Mutations in a minibinder designed against RimI

The target was ribosomal protein S18 acetylase RimI from Pseudomonadota.

Target sequence: MFRCRSTNQPVTPALAMMEIQIATSEDCRAIAELHVQVWQYAYRDILPEQYLASLSVTEREAMWRRVVEGQTAQLLVARIAGGVVGFVAFGTSRDEDASTDRAEIWAIYVNVTFWSMGVGRHLWLQAQQRILAEEYKSVSLWVLAENERALRFYERAGFVVEPQSRKSFELGGTTVEELRYSRGVG

Starting binder sequence: MSREEEGRREREEVIRIVNEALEVFRRAFAELREEGISEKRARRIAEKALGRYLASKPNSRALRFYWSRI

All structures and effects on binding were computed, and none was measured experimentally.

1. The model suggested that V18Y with K40E lowered affinity relative to the starting binder, which remained the parent (the best design so far). On binder helix 1, Y18 rested against target M63, which valine had only grazed. On helix 2, E40 placed a negative charge beside target E134, where lysine had made marginal contact. Repulsion may have outweighed the added packing, although the mutations were not tested separately.

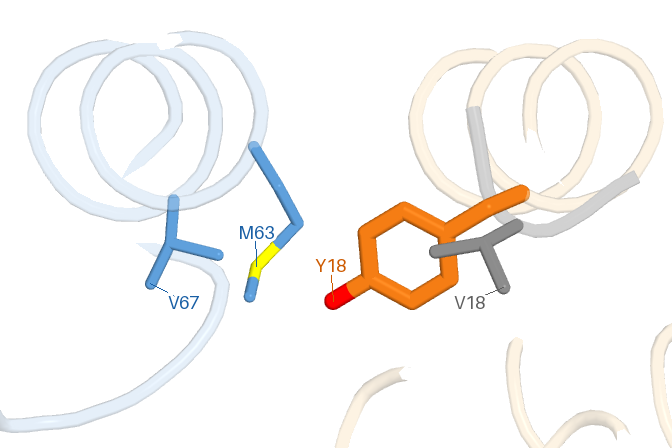
Binder mutation V18Y near target M63 and V67, with the old side chain in gray, the new one in orange and target residues in blue. Here and below, any dashes link polar atoms that lie close in one sampled model; a bond that most other predictions lack is treated as absent in the text.

2. For R44A, the prediction was essentially unchanged binding, and the parent was kept. Alanine on helix 2 still touched target T92 and T100 but lacked the arginine's contact with Y136 and its hydrogen bonds to the T100 and E134 backbones. Those longer-range interactions therefore appeared dispensable.

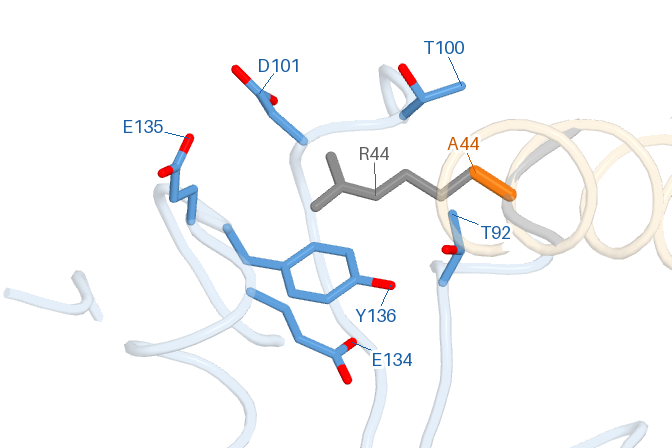
Binder mutation R44A with target T92, T100, E134 and Y136.

3. With S68T in place, the target was predicted to be engaged about as well as by the parent, which was retained. In the binder's C-terminal loop, serine had hydrogen-bonded to target W39 and Y109, whereas threonine bonded to R94 and lay against W106. Binder E47 also lost its hydrogen bonds to target T92. The loop seemed able to exchange partners at little net cost.

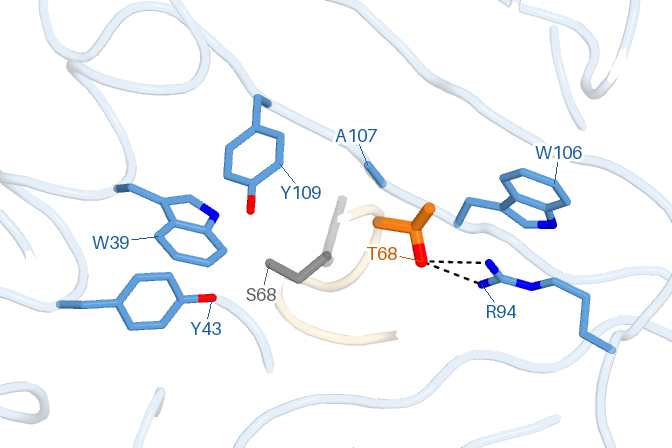
Binder mutation S68T with target W39, R94, W106 and Y109.

4. Following I15F, the modelled complex was more stable, and this variant became the parent. Both side chains leaned from helix 1 onto E59 of a target helix, and the broader ring may have covered the glutamate's nonpolar stem more fully. The binder's tail also gained a backbone hydrogen bond from R69 to target W106 and a contact from I70 to target Y154, so the benefit need not have been local.

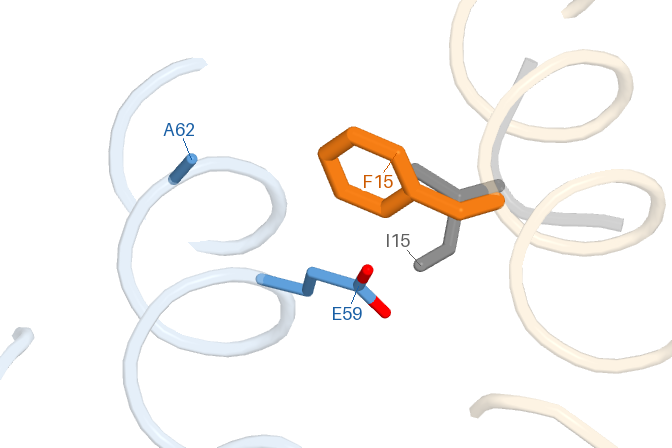
Binder mutation I15F with target E59 and A62.

5. R64K left predicted affinity about where it was and was not adopted. Arginine on helix 3 had formed salt bridges with target D95 and E104 while lying close to the positively charged R94. Lysine kept only the D95 bridge but avoided R94, so a lost attraction and a relieved repulsion may have cancelled.

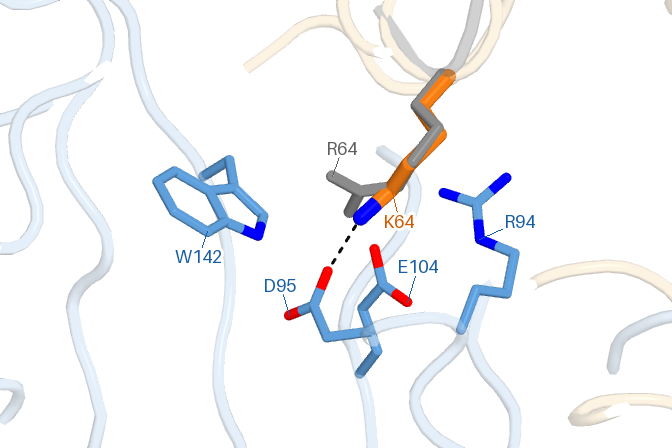
Binder mutation R64K with target R94, D95 and E104.

6. For A55W with N59Y, the prediction was greatly reduced binding, and both were discarded. W55 on helix 2 kept the alanine's contact with target E96 and added a hydrogen bond to the R94 backbone. In the following binder loop, Y59 lost the asparagine's hydrogen bond to the target E170 backbone and found no lasting partner. Binder R64 also lost its salt bridge to target E104, gaining one to E178. Either bulky residue could have displaced this region.

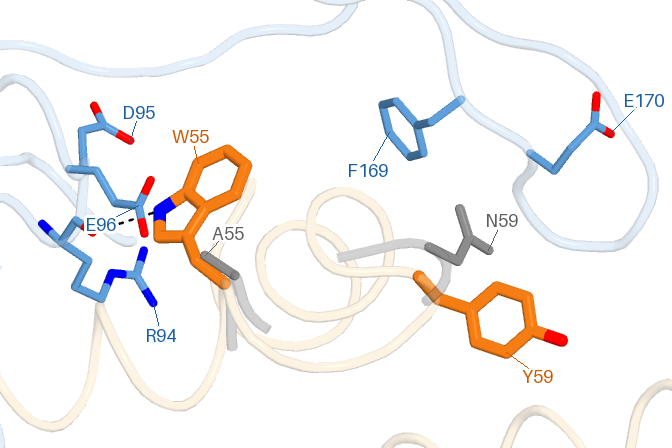
Binder mutations A55W and N59Y with target R94, E96 and E170.

7. With F25W in place, the target was predicted to be engaged far less well than by the parent, which was kept. Phenylalanine on helix 1 had sat against target loop residues Q71 and T72, and tryptophan extended that contact to G70. Binder R26 came near the similarly charged target R66. The larger ring may have fitted poorly, but the contacts did not account for so large a loss.

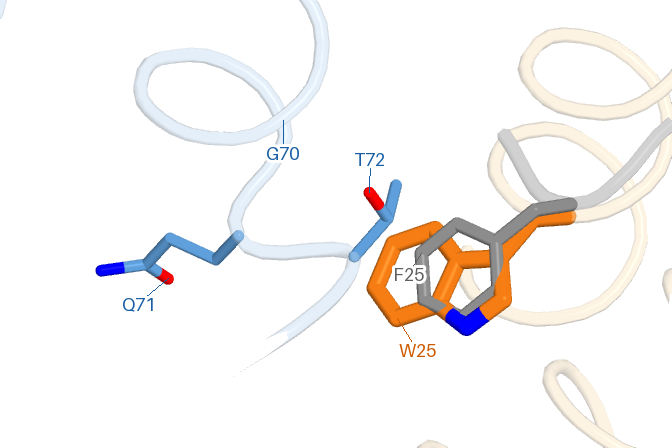
Binder mutation F25W with target G70, Q71 and T72.

8. Following F15Q with R44G, the modelled complex was less stable, and the parent stood. Q15 still lay on target E59 but offered less nonpolar surface. G44 only brushed target T92 and lost the arginine's interactions with T100, E134 and Y136. Because alanine had been tolerated at position 44, the likelier causes were loss of the ring at 15 or glycine loosening helix 2.

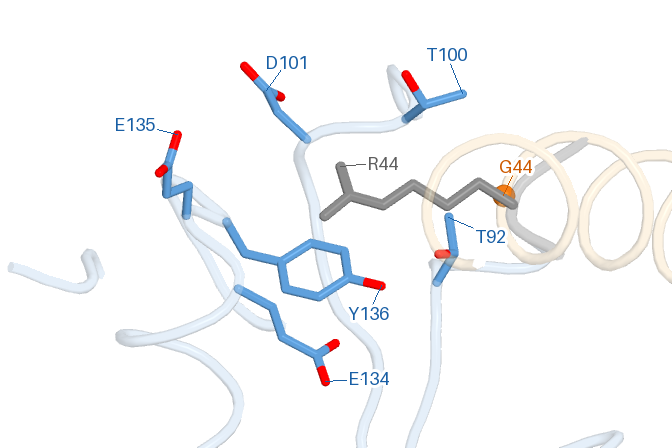
Binder mutation R44G with target T92, T100, E134 and Y136.

9. The model suggested that E10Q with Y66L lowered affinity, and neither was carried forward. Binder position 10 had no persistent target contact in either form. On helix 3, Y66 had lain against target R60 and hydrogen-bonded to it through its own backbone, whereas leucine contacted W39, Y51 and L171 instead. The binder's tail also lost backbone hydrogen bonds to target Y43 and W106. This rearrangement was a plausible cause, though Y66L was not tested alone.

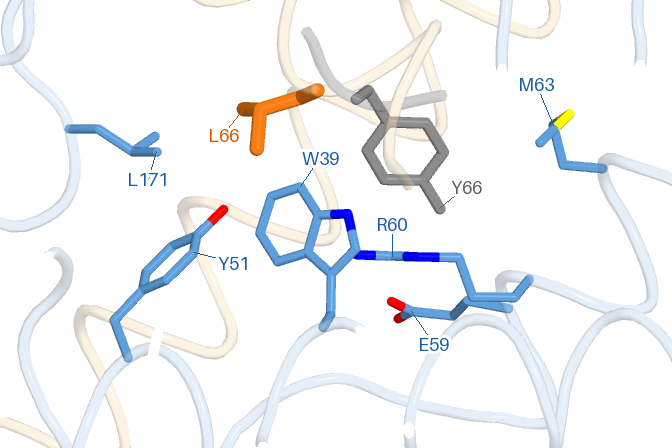
Binder mutation Y66L with target W39, Y51, R60 and L171.

10. For E47Y, the prediction was reduced binding, and the parent was retained. Glutamate on helix 2 had touched target strand residues G91 and T92 and hydrogen-bonded to T92. Tyrosine bonded instead to the T72 and A73 backbones and added packing with T72 and W106, while binder I70 lost its hydrogen bond to target Y43. The wider contact may not have repaid the lost bonds or the cost of accommodating a rigid ring.

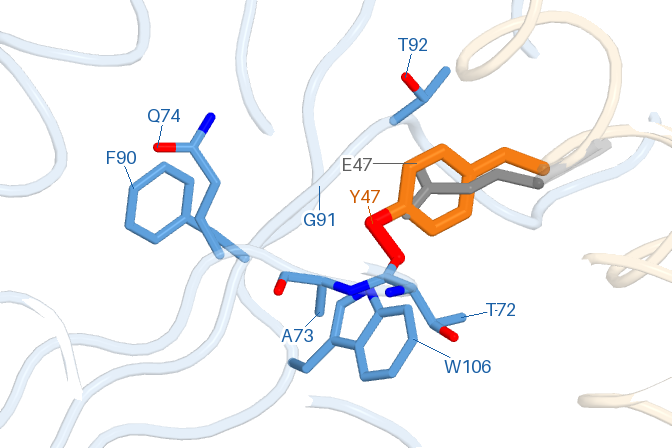
Binder mutation E47Y with target T72, A73, G91, T92 and W106.

11. With A62E in place, predicted engagement of the target matched that of the parent, which was kept. Glutamate on helix 3 preserved the alanine's contact with target F169 and also reached L171. Its methylene groups could presumably lie on this hydrophobic surface, but the charge found no partner.

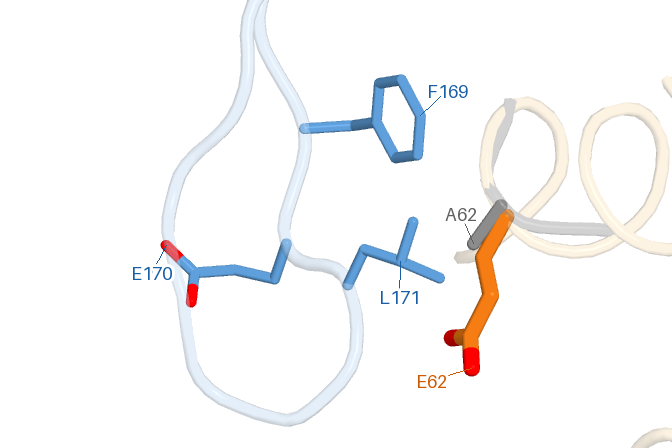
Binder mutation A62E with target F169 and L171.

12. Following F25H with L50V, the modelled complex was less stable, and both were dropped. H25 kept contact with target T72 but lost Q71, while V50 on helix 2 still touched target R94, as leucine had. New salt bridges from binder R44 and E47 to target D101 and R94, respectively, did not compensate. Together with F25W, this suggested a close fit for phenylalanine at 25, although L50V may have contributed.

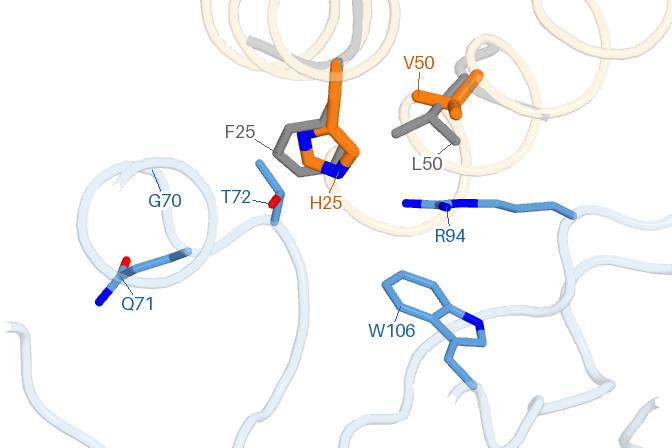
Binder mutations F25H and L50V with target Q71, T72 and R94.

13. The model suggested that R43E with L50F lowered affinity sharply, and the parent was unchanged. On helix 2, R43 had lightly touched target Q71 and E134, and L50 had rested on target R94. The variant could not be placed reliably on the target, so its contacts were unknown. Repulsion from target E134 and crowding by the new ring were both possible.

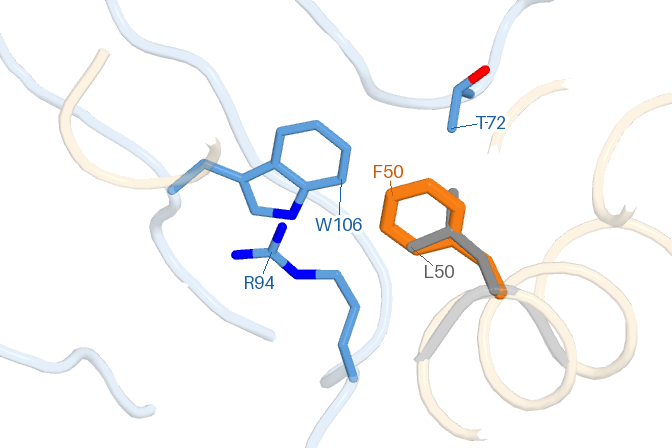
Binder mutation L50F with target T72, R94 and W106.

14. For E47R, the prediction was enhanced binding, and this variant became the parent. Arginine retained the packing with target G91 and T92, reached W106, and replaced the T92 hydrogen bonds with bonds to the Q71 and T72 backbones. Binder K40 also gained a hydrogen bond to the target E134 backbone. Tyrosine had reached much the same surface, so the advantage may have come from arginine's flexibility and a charged group well suited to backbone carbonyls.

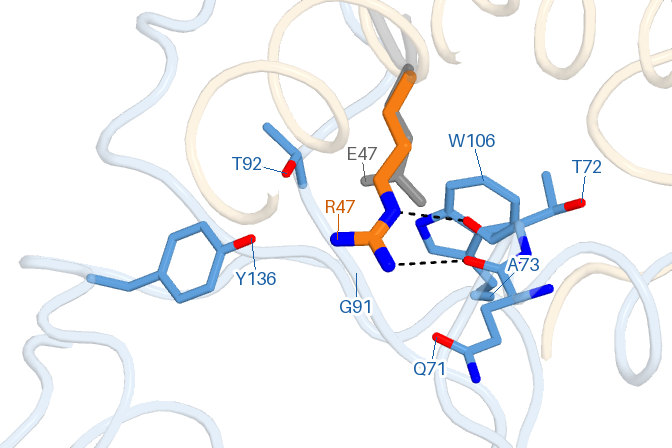
Binder mutation E47R with target Q71, T72, G91, T92 and W106.

15. With F15D and R43E in place, the target was predicted to be engaged far less well than by the parent, and both were rejected. F15 had covered target E59, and R43 in this parent had hydrogen-bonded to target Q71. No dependable binding geometry emerged. Aspartate would have set a negative charge against E59, but R43E had now appeared in two severely impaired variants and was also suspect.

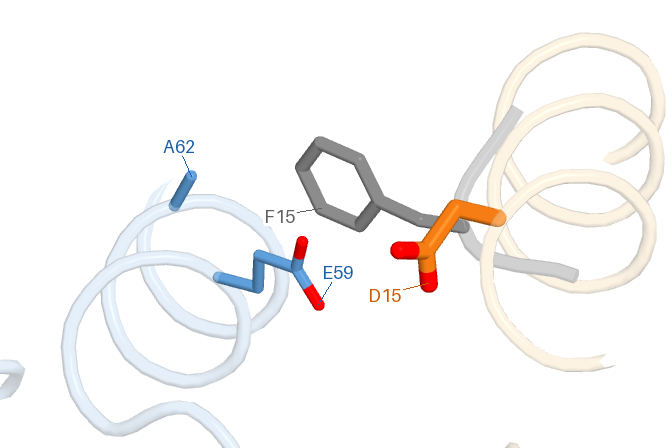
Binder mutation F15D with target E59 and A62.

16. Following Y66E, the modelled complex was about equally stable, and the parent was kept. Glutamate gave up the tyrosine's packing with target R60 and M63 but preserved the backbone hydrogen bond to R60. It added a salt bridge to R60, a hydrogen bond to Y51 and contact with W39. Since the leucine variant had lost R60, holding that residue may have mattered more than having a ring.

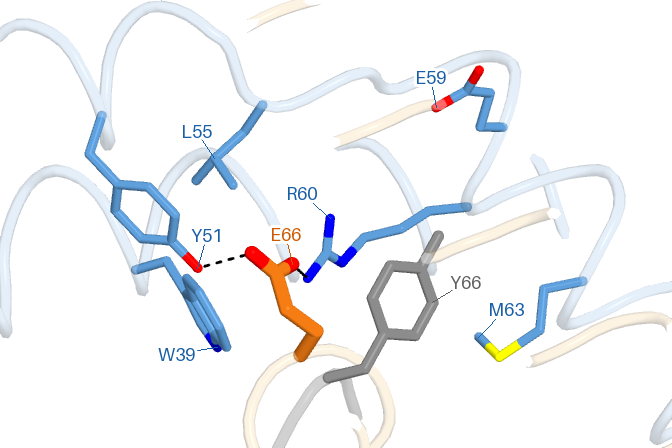
Binder mutation Y66E with target W39, Y51, R60 and M63.

17. The model suggested that E23D with R69E left affinity about where it was, and neither was adopted. D23 on helix 1 maintained the glutamate's salt bridge to target R66. In the tail, R69 had touched target A107, whereas E69 used its backbone to hydrogen-bond to target Y43 and W106. Such bonds do not require a particular side chain, which could explain why the charge reversal was tolerated.

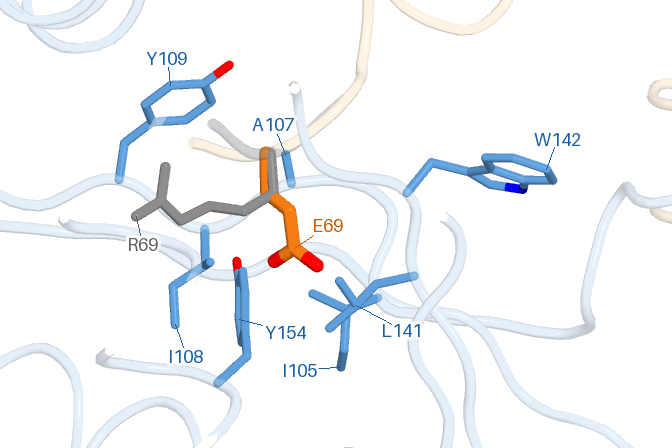
Binder mutation R69E with target A107, I108, Y109 and W142.

18. For G7F with N19F, the prediction was enhanced binding, and both helix 1 mutations were carried forward. G7 had lacked a lasting contact, whereas F7 lay against target Q50, Y51 and G172. F19 exchanged the asparagine's hydrogen bonds to target R66 for packing with A62, M63 and R66. Binder F15 spread onto target R60 and M63, while binder E23 lost its salt bridge to target R66. Greater nonpolar burial probably outweighed the polar losses, though neither mutation could be credited alone.

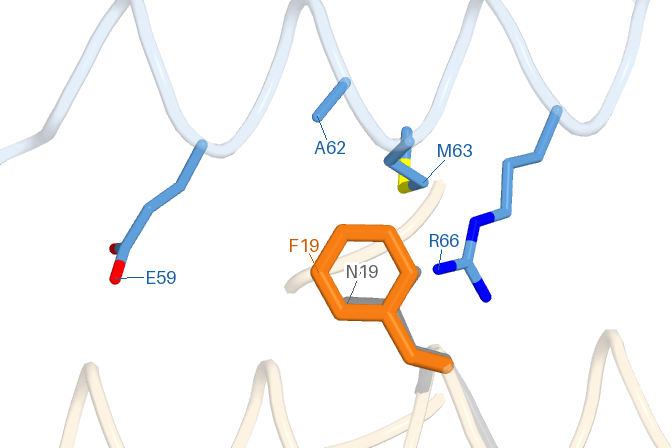
Binder mutation N19F with target A62, M63 and R66.

The best design was variant 18, carrying G7F, I15F, N19F and E47R. Its interface was modelled with confidence, and its predicted binding was far better than that of the starting binder.

Final binder sequence: MSREEEFRREREEVFRIVFEALEVFRRAFAELREEGISEKRARRIARKALGRYLASKPNSRALRFYWSRI

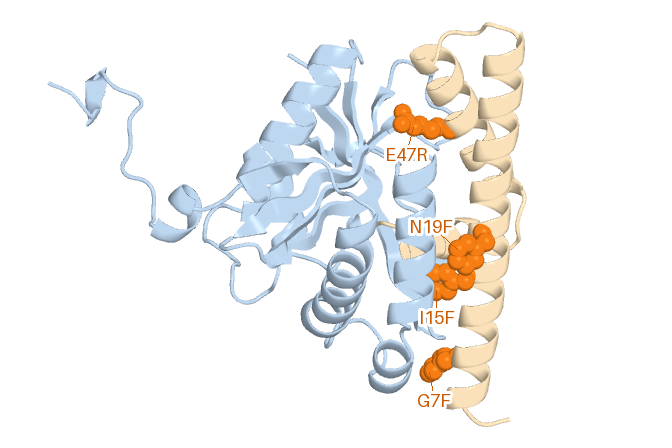
The final complex, with the target in pale blue, the binder in pale orange and side chains that differ from the start as orange spheres.

Overall, the predictions favored a hydrophobic face on binder helix 1. Phenylalanines at 15 and 19 covered the target helix from E59 to R66, another at 7 reached target Q50 and Y51, and F25 fitted against target Q71 and T72. On helix 2, they favored arginine at 47, spanning the target's Q71–T72 backbone and W106, and retention of R43 beside it. Helix 3 supplied a positive charge at 64 for target D95, and either tyrosine or glutamate at 66 to hold target R60. Binder R11, K48, R61 and F65 also contributed modelled contacts, the last with a hydrophobic cluster including target W39, Y43 and F169, but were never varied. Binder positions 44, 62, 68 and 69 tolerated substitution without predicted gain.

The predictions most clearly disfavored tryptophan at binder position 25 and tyrosine at 47, both of which touched more of the target yet fared worse. Evidence from paired mutations also argued, less conclusively, against acidic residues at 15, 40 and 43, near target E59 and E134, and against bulky aromatics at 50, 55 and 59.